The target is the terminase small subunit from Bacillota.

Target sequence: MYDPLPRKAGNKLEKDRRISKEYKRIRKIYKDLPGPLLTLYEGLIERAAYMRVTLEDYEVDLDEGGYTEMFTQSINTPPYERERPVARLYNAMVKNYQVVMKQLADKLPEQSTADVSEEILRFAVGGKK

Starting binder: SKIKRIALFALYHVFSFVYRNGDYDEAIAFLERLVKKYPDPKLSKFLNQIIEEVKIVKKNKLDPYESYDKLQDRIASQ

In silico complex, binder last:
């Protein structure tokens, strides 16, 4: 049975380093907030950093192997196309990532700039096409 | 300060998009639409800096994350 979490993500230390760098990049967006308020955001920022790094690893796997695979139930049946497990994991993580980044975007604007943040997030999520 | 945070949010997502997709022209077009749609002078100043950086990254084939880190610090200090 194929392991849906790819072994190509590297070792745990390297992934942790990538997450720490991503966390620092996201945190700097909010660095001018008062310390107590920034502390409230730090959990969301950690989650966003983890998801971004994990999505990048899934994207490498999907670029190499595609979203589908030819599957043969038995030697006596013709193969058919099915969704790879990593494709399903990726799609679910994108949805979760959208939720977290929306929460972070909502904390950026006071009322007059909310539309700009929403447009940026729509680009970030939809711009792959 | 919140205009700056919006600009930094845009910078983050635009450079993530450029890194993942390599579609520099689409990123520039998106930022230009934002400048036209939201004509705040302070926001436009930051967004135009981001546009110029994406153009430099494209032309000189720079590492997007190295360019991102430098520009983020520059905008944050403004």

All structures and binding effects described here were computed, and none was measured.

The first variant changed the binder's Tyr12 to Gln and Leu34 to Asn. Tyr12 had hydrogen-bonded to the target's Glu22 and lain against Ile26 and Ile29, while Leu34 touched its Glu119. The pair was predicted to be damaging, and the starting design remained the incumbent. No reliable complex emerged. Both swaps gave up hydrophobic surface, so either could have been responsible.

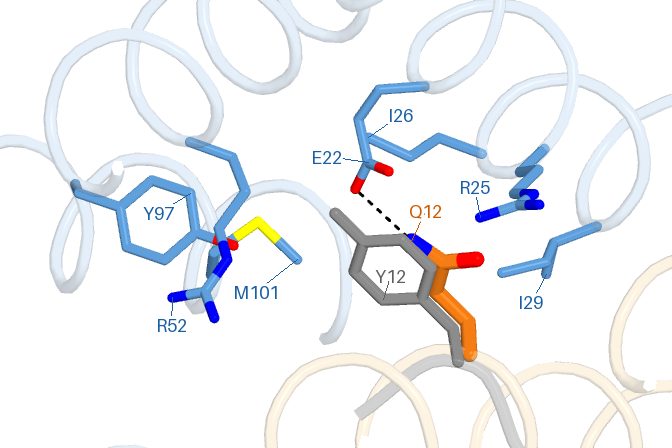
Tyr12 to Gln, with the old side chain gray, the new one orange, and target residues including Glu22, Ile26 and Ile29 blue. Only one of the repeated predictions is pictured each time, with dashes for its possible hydrogen bonds; only those that persist from model to model count as bonds in the text.

Ile6 to Leu altered a first-helix residue that rested on the target's Leu108, Pro109, Thr113 and Val116. The swap was predicted to be tolerated, without displacing the incumbent. Leucine exchanged the first two contacts for Ser117, apparently an even trade.

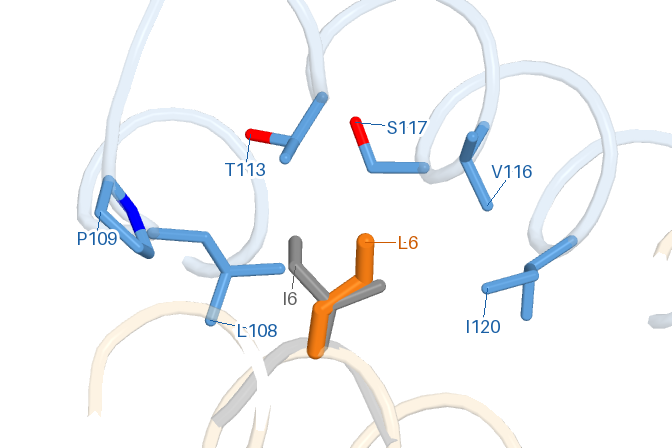
Ile6 to Leu beside target Leu108, Pro109, Thr113, Val116 and Ser117.

One turn along, Ala10 to Val enlarged a side chain facing the target's Ile120. This variant was superior by the score and became the incumbent. Valine kept that contact, while the binder's Phe9 and His13 now reached target Leu121. The extra methyl groups probably filled out a hydrophobic patch.

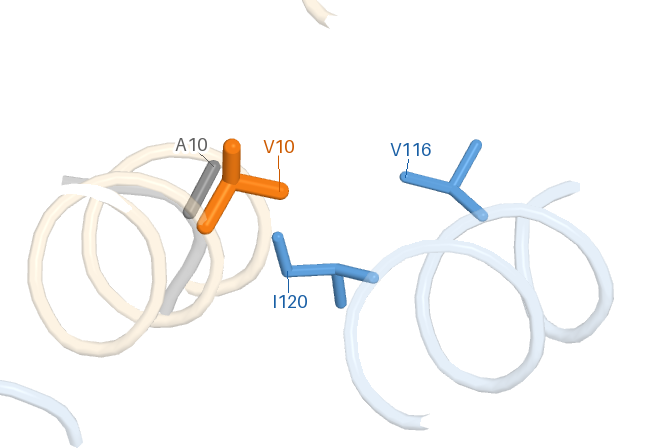
Ala10 to Val with target Val116 and Ile120.

In the fourth helix, Tyr65 to Lys replaced a ring that leaned on the target's Arg25 and hydrogen-bonded to Glu56. The prediction was advantageous, and lysine was carried forward. It still lay along Arg25 and formed a salt bridge with Glu56, which may have outweighed the repulsion between the two positive charges.

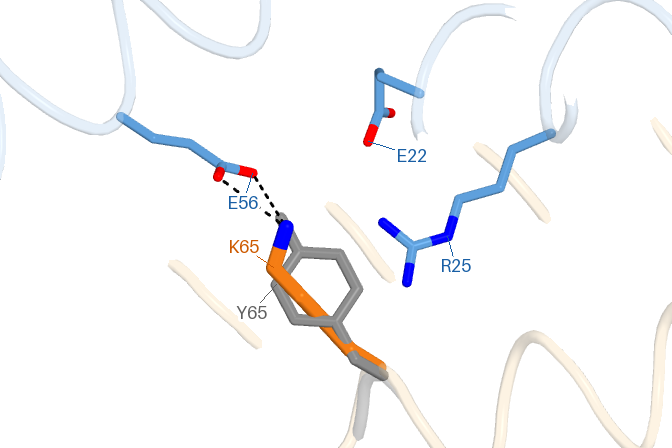
Tyr65 to Lys among target Glu22, Arg25 and Glu56.

Leu8 to Phe, Ala27 to Ser and Lys65 to Gln came together. Leu8 had touched the target's Ile29, Ala27 grazed Phe123, and Lys65 paired with Glu56. By the score the variant was far inferior, and it was dropped. With no dependable model of the complex, added bulk, added polarity and lost charge all remained possible causes.

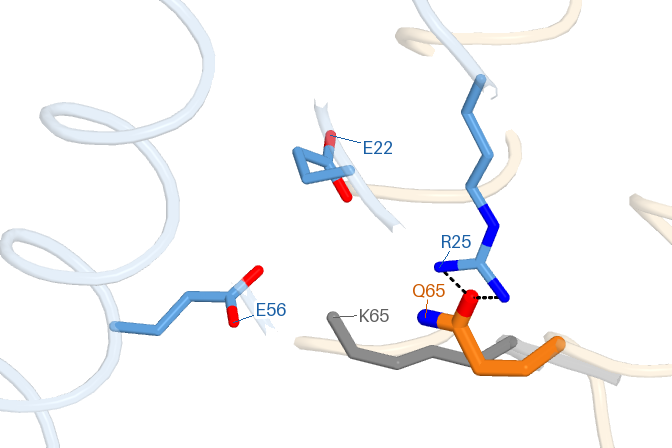
Lys65 to Gln near target Glu22, Arg25 and Glu56.

Ser16 to Gln lengthened a first-helix residue that only brushed the target's Arg52. The score was essentially unchanged, so the incumbent stayed. Glutamine hydrogen-bonded to target Arg52 and Tyr97, but those bonds may only have repaid the cost of shedding water.

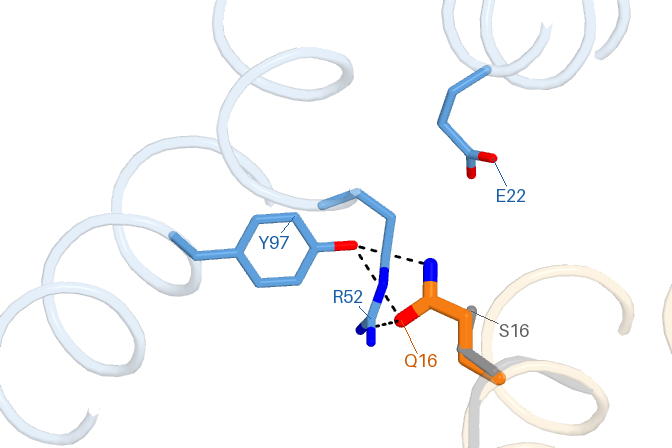
Ser16 to Gln with target Glu22, Arg52 and Tyr97.

Phe30 to Tyr added a hydroxyl to a second-helix ring set against the target's Glu119, Ile120 and Phe123. This was predicted to be severely damaging and was not kept. The binder could no longer be placed with confidence, suggesting that this site had neither room nor a partner for a polar tip.

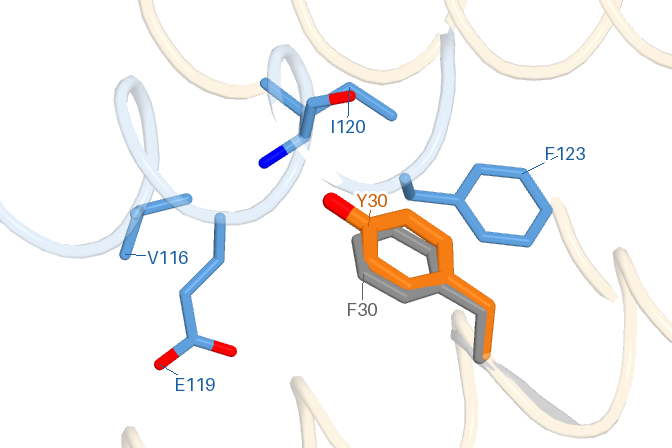
Phe30 to Tyr, overlaid on the earlier design's pose, with target Val116, Glu119, Ile120 and Phe123.

Ile6 to Leu and Ser16 to Gln returned alongside Ser77 to Ala. Ile6 was then touching the target's Pro109, Thr113 and Val116, Ser16 skimmed Arg52, and Ser77 had no lasting partner. Together they were superior by the score, and all three entered the incumbent. Leu6 retained Thr113 and Val116, Gln16 again bonded to Arg52 and Tyr97, and Ala77 stayed off the interface. The first two swaps had been neutral alone, so small effects may have added up, or alanine may have steadied its helix.

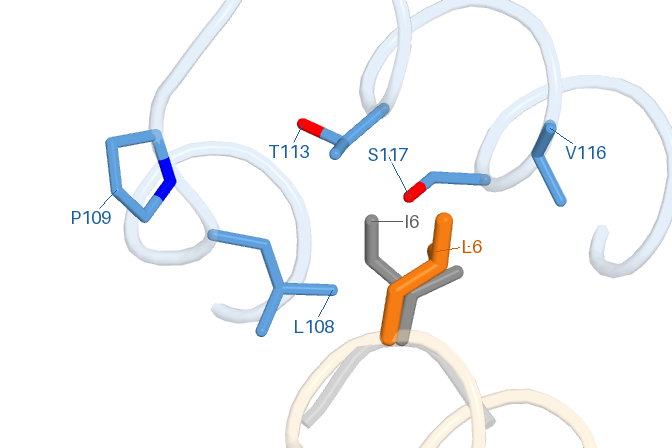
Ile6 to Leu with target Leu108, Pro109, Thr113, Val116 and Ser117.

Phe17 to Tyr modified a first-helix ring lying on the target's Phe123 and Gly127. The variant proved inferior by the score and was set aside. Tyrosine held Phe123 and traded Gly127 for Ala124, but made no hydrogen bond to the target that might have compensated for its polarity.

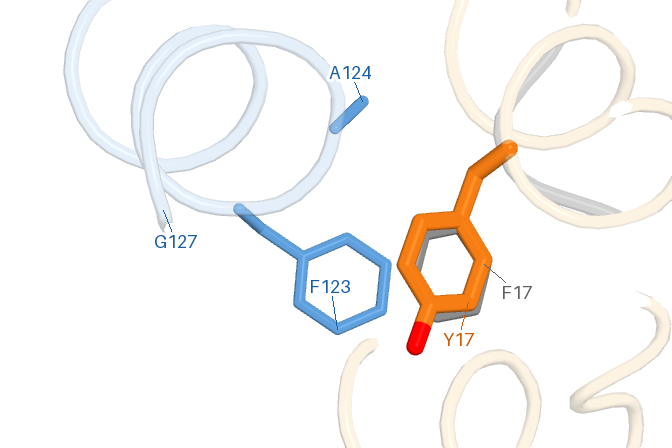
Phe17 to Tyr against target Phe123, Ala124 and Gly127.

Leu8 to Phe was then paired with Leu43 to Ile. Leu8 sat on the target's Ile29, and Leu43, in the third helix, just reached Val116. The predicted damage was large, and the incumbent stood. No credible binding arrangement was found. Phe8 had now appeared in two heavy losses, which suggested crowding near Ile29, although it was never tested alone.

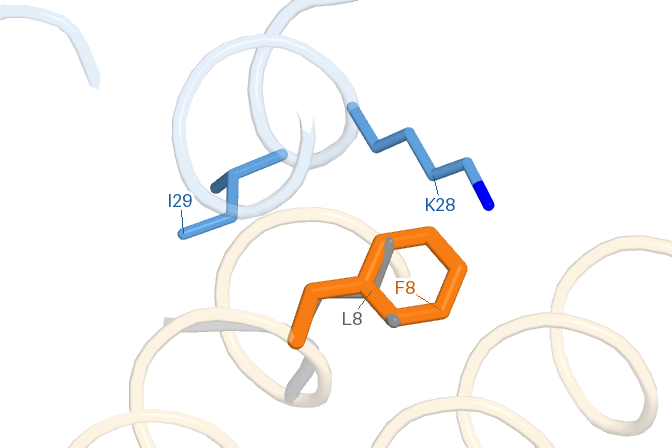
Leu8 to Phe beside target Lys28 and Ile29.

Another variant combined Leu6 to Ala, Phe9 to Tyr and Tyr68 to Ala. Leu6 had covered the target's Thr113 and Val116, Phe9 nestled among Met101, Ala105, Leu108, Ser117, Ile120 and Leu121, and Tyr68 lay on Arg25. It was inferior by the score and went no further. Ala6 lost Val116, Ala68 lost Arg25, and Tyr9 gave up Leu108 and Leu121 while bonding to the Met101 backbone. One hydrogen bond probably could not offset so much lost packing.

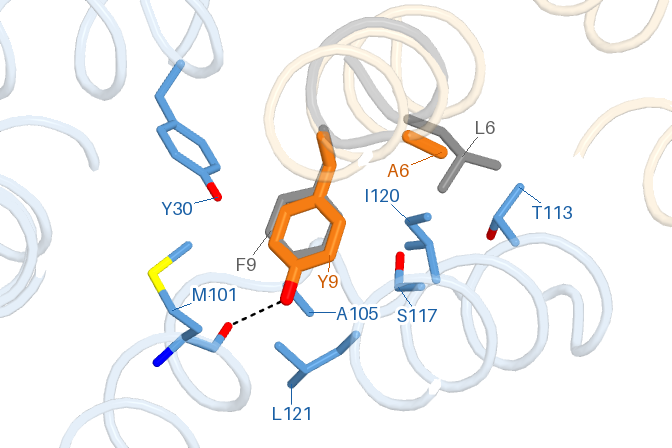
Phe9 to Tyr and Leu6 to Ala amid target Met101, Ala105, Thr113, Ile120 and Leu121.

Lys2 to Ser came with Tyr68 to His. Lys2 had touched the target's Pro109 and formed a salt bridge with Glu110, while Tyr68 rested on Arg25. The pair was predicted to be advantageous and was adopted. Ser2 still touched Glu110, His68 kept a ring against Arg25, and the binder's Tyr12 also reached that arginine. The salt bridge seemed dispensable, though the contacts did not clearly explain the gain.

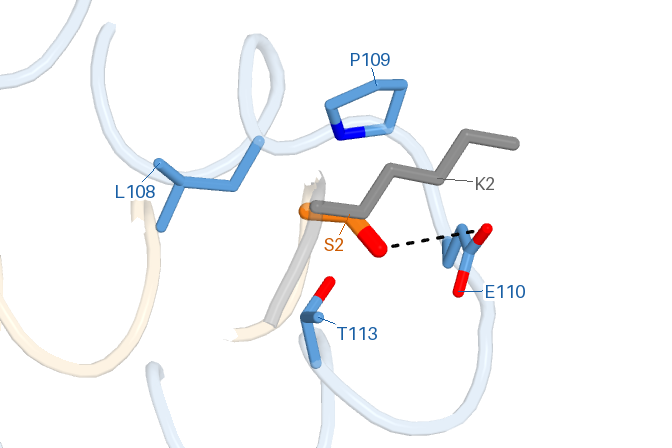
Lys2 to Ser near target Pro109 and Glu110.

Asn21 to Leu and Leu43 to Met involved marginal contacts, the former with the target's Lys128 and Lys129, the latter with Val116. This variant was far inferior by the score and was discarded. Its placement on the target was unreliable. Such slight contacts explained little, and the binder's own fold may have suffered.

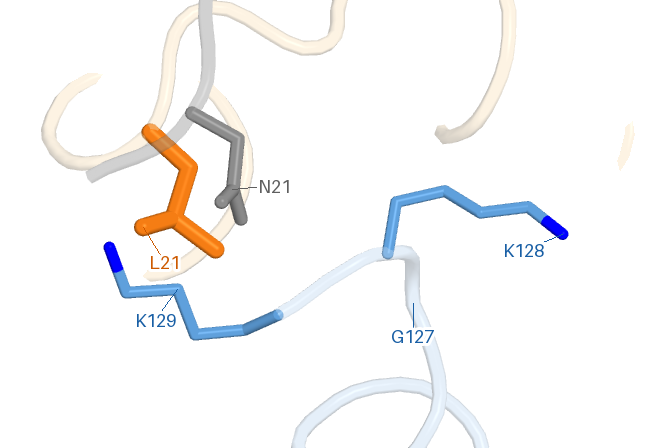
Asn21 to Leu, overlaid on the earlier design's pose, with target Gly127, Lys128 and Lys129.

Arg5 to Asn and Tyr19 to Asn shortened two first-helix side chains. Arg5 had formed a salt bridge with the target's Asp32, bonded to the Leu108 backbone and touched Ile29, Tyr30 and Leu33; Tyr19 lay on Glu56. The combination was predicted to be advantageous and became the incumbent. Asn5 bonded to the Ile29 backbone and touched Pro109, while Asn19 scarcely met Glu56. New salt bridges joined binder Arg20 to target Asp63 and binder Lys65 to target Glu22, so the smaller residues may have let the binder settle more favorably.

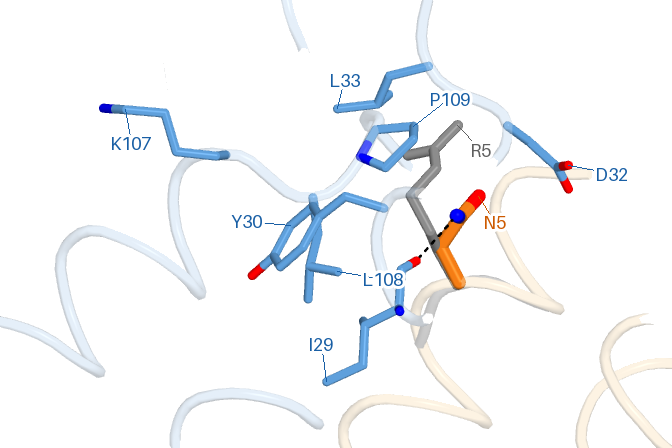
Arg5 to Asn with target Ile29, Asp32, Leu108 and Pro109.

Phe9 to Trp was tried with Lys65 to Leu. Phe9 occupied the hydrophobic patch around the target's Met101 and Ile120, and Lys65 bridged Glu22 and Glu56. The pair was predicted to be tolerated, leaving the incumbent in place. Trp9 gained Leu104 and a bond to the Ser117 backbone but lost Ile120 and Leu121. Leu65 kept only Arg25, and the binder's Gln16 switched its bonding to target Glu22. Gains and losses may have cancelled, and the lysine's charge was apparently not essential.

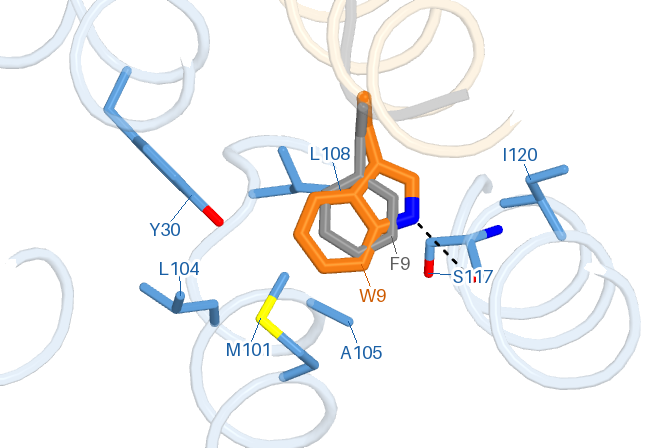
Phe9 to Trp among target Met101, Leu104, Ala105, Leu108, Ser117 and Ile120.

Ile3 to Ala and Leu43 to Ala trimmed residues that grazed the target's Gln111 and Val116, respectively. The score hardly moved, and neither swap was kept. Neither alanine held a contact, but the binder's Leu34 reached target Val116, perhaps covering the small loss.

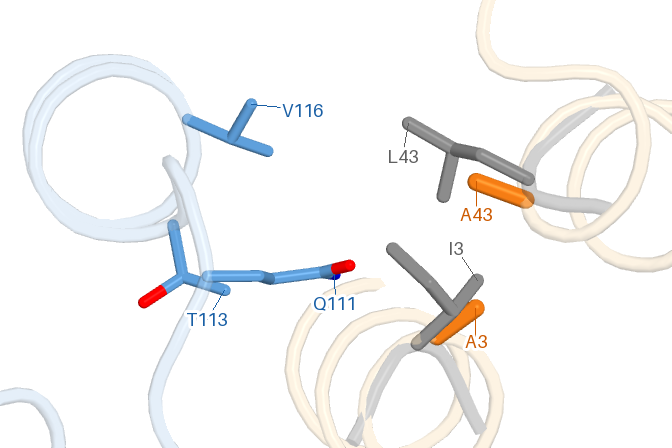
Ile3 to Ala and Leu43 to Ala with target Gln111, Thr113 and Val116.

The best design overall was far superior to the start by the score and had a confidently modelled interface. It carried Ser2, Asn5, Leu6, Val10, Gln16, Asn19, Lys65, His68 and Ala77.

Final binder: SSIKNLALFVLYHVFQFVNRNGDYDEAIAFLERLVKKYPDPKLSKFLNQIIEEVKIVKKNKLDPKESHDKLQDRIAAQ

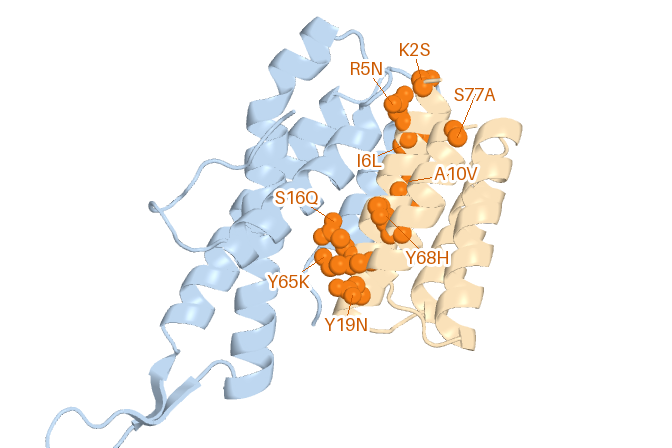
The final complex, with the target pale blue, the binder pale orange, and side chains differing from the start as orange spheres.

The predictions favor a binder whose first helix lays hydrophobic side chains along this target: leucine or isoleucine at 6 against Val116, a large aromatic at 9 near Met101 and Leu108, and valine at 10 on Ile120. The binder's Leu8 and Tyr12 covered target Ile29, and its Phe17 and Phe30 met target Phe123. Adding a hydroxyl to either phenylalanine is best avoided, especially at 30. Phenylalanine at 8 and polar replacements at 12 and 34 are also suspect, though they were only tested in combinations.

Around this core, the models favor polar partners: Gln16 for the target's Arg52 and Tyr97, Arg20 for its Glu59 and Asp63, Lys37 and Tyr38 for its Glu119, Lys65 for its Glu22 and Glu56, and His68, Asp69 and Asp73 for its Arg25 and Lys28. Short polar residues suited binder positions 2, 5 and 19. Individual salt bridges could be surrendered without a predicted penalty, so preserving the hydrophobic fit appears to be the higher priority.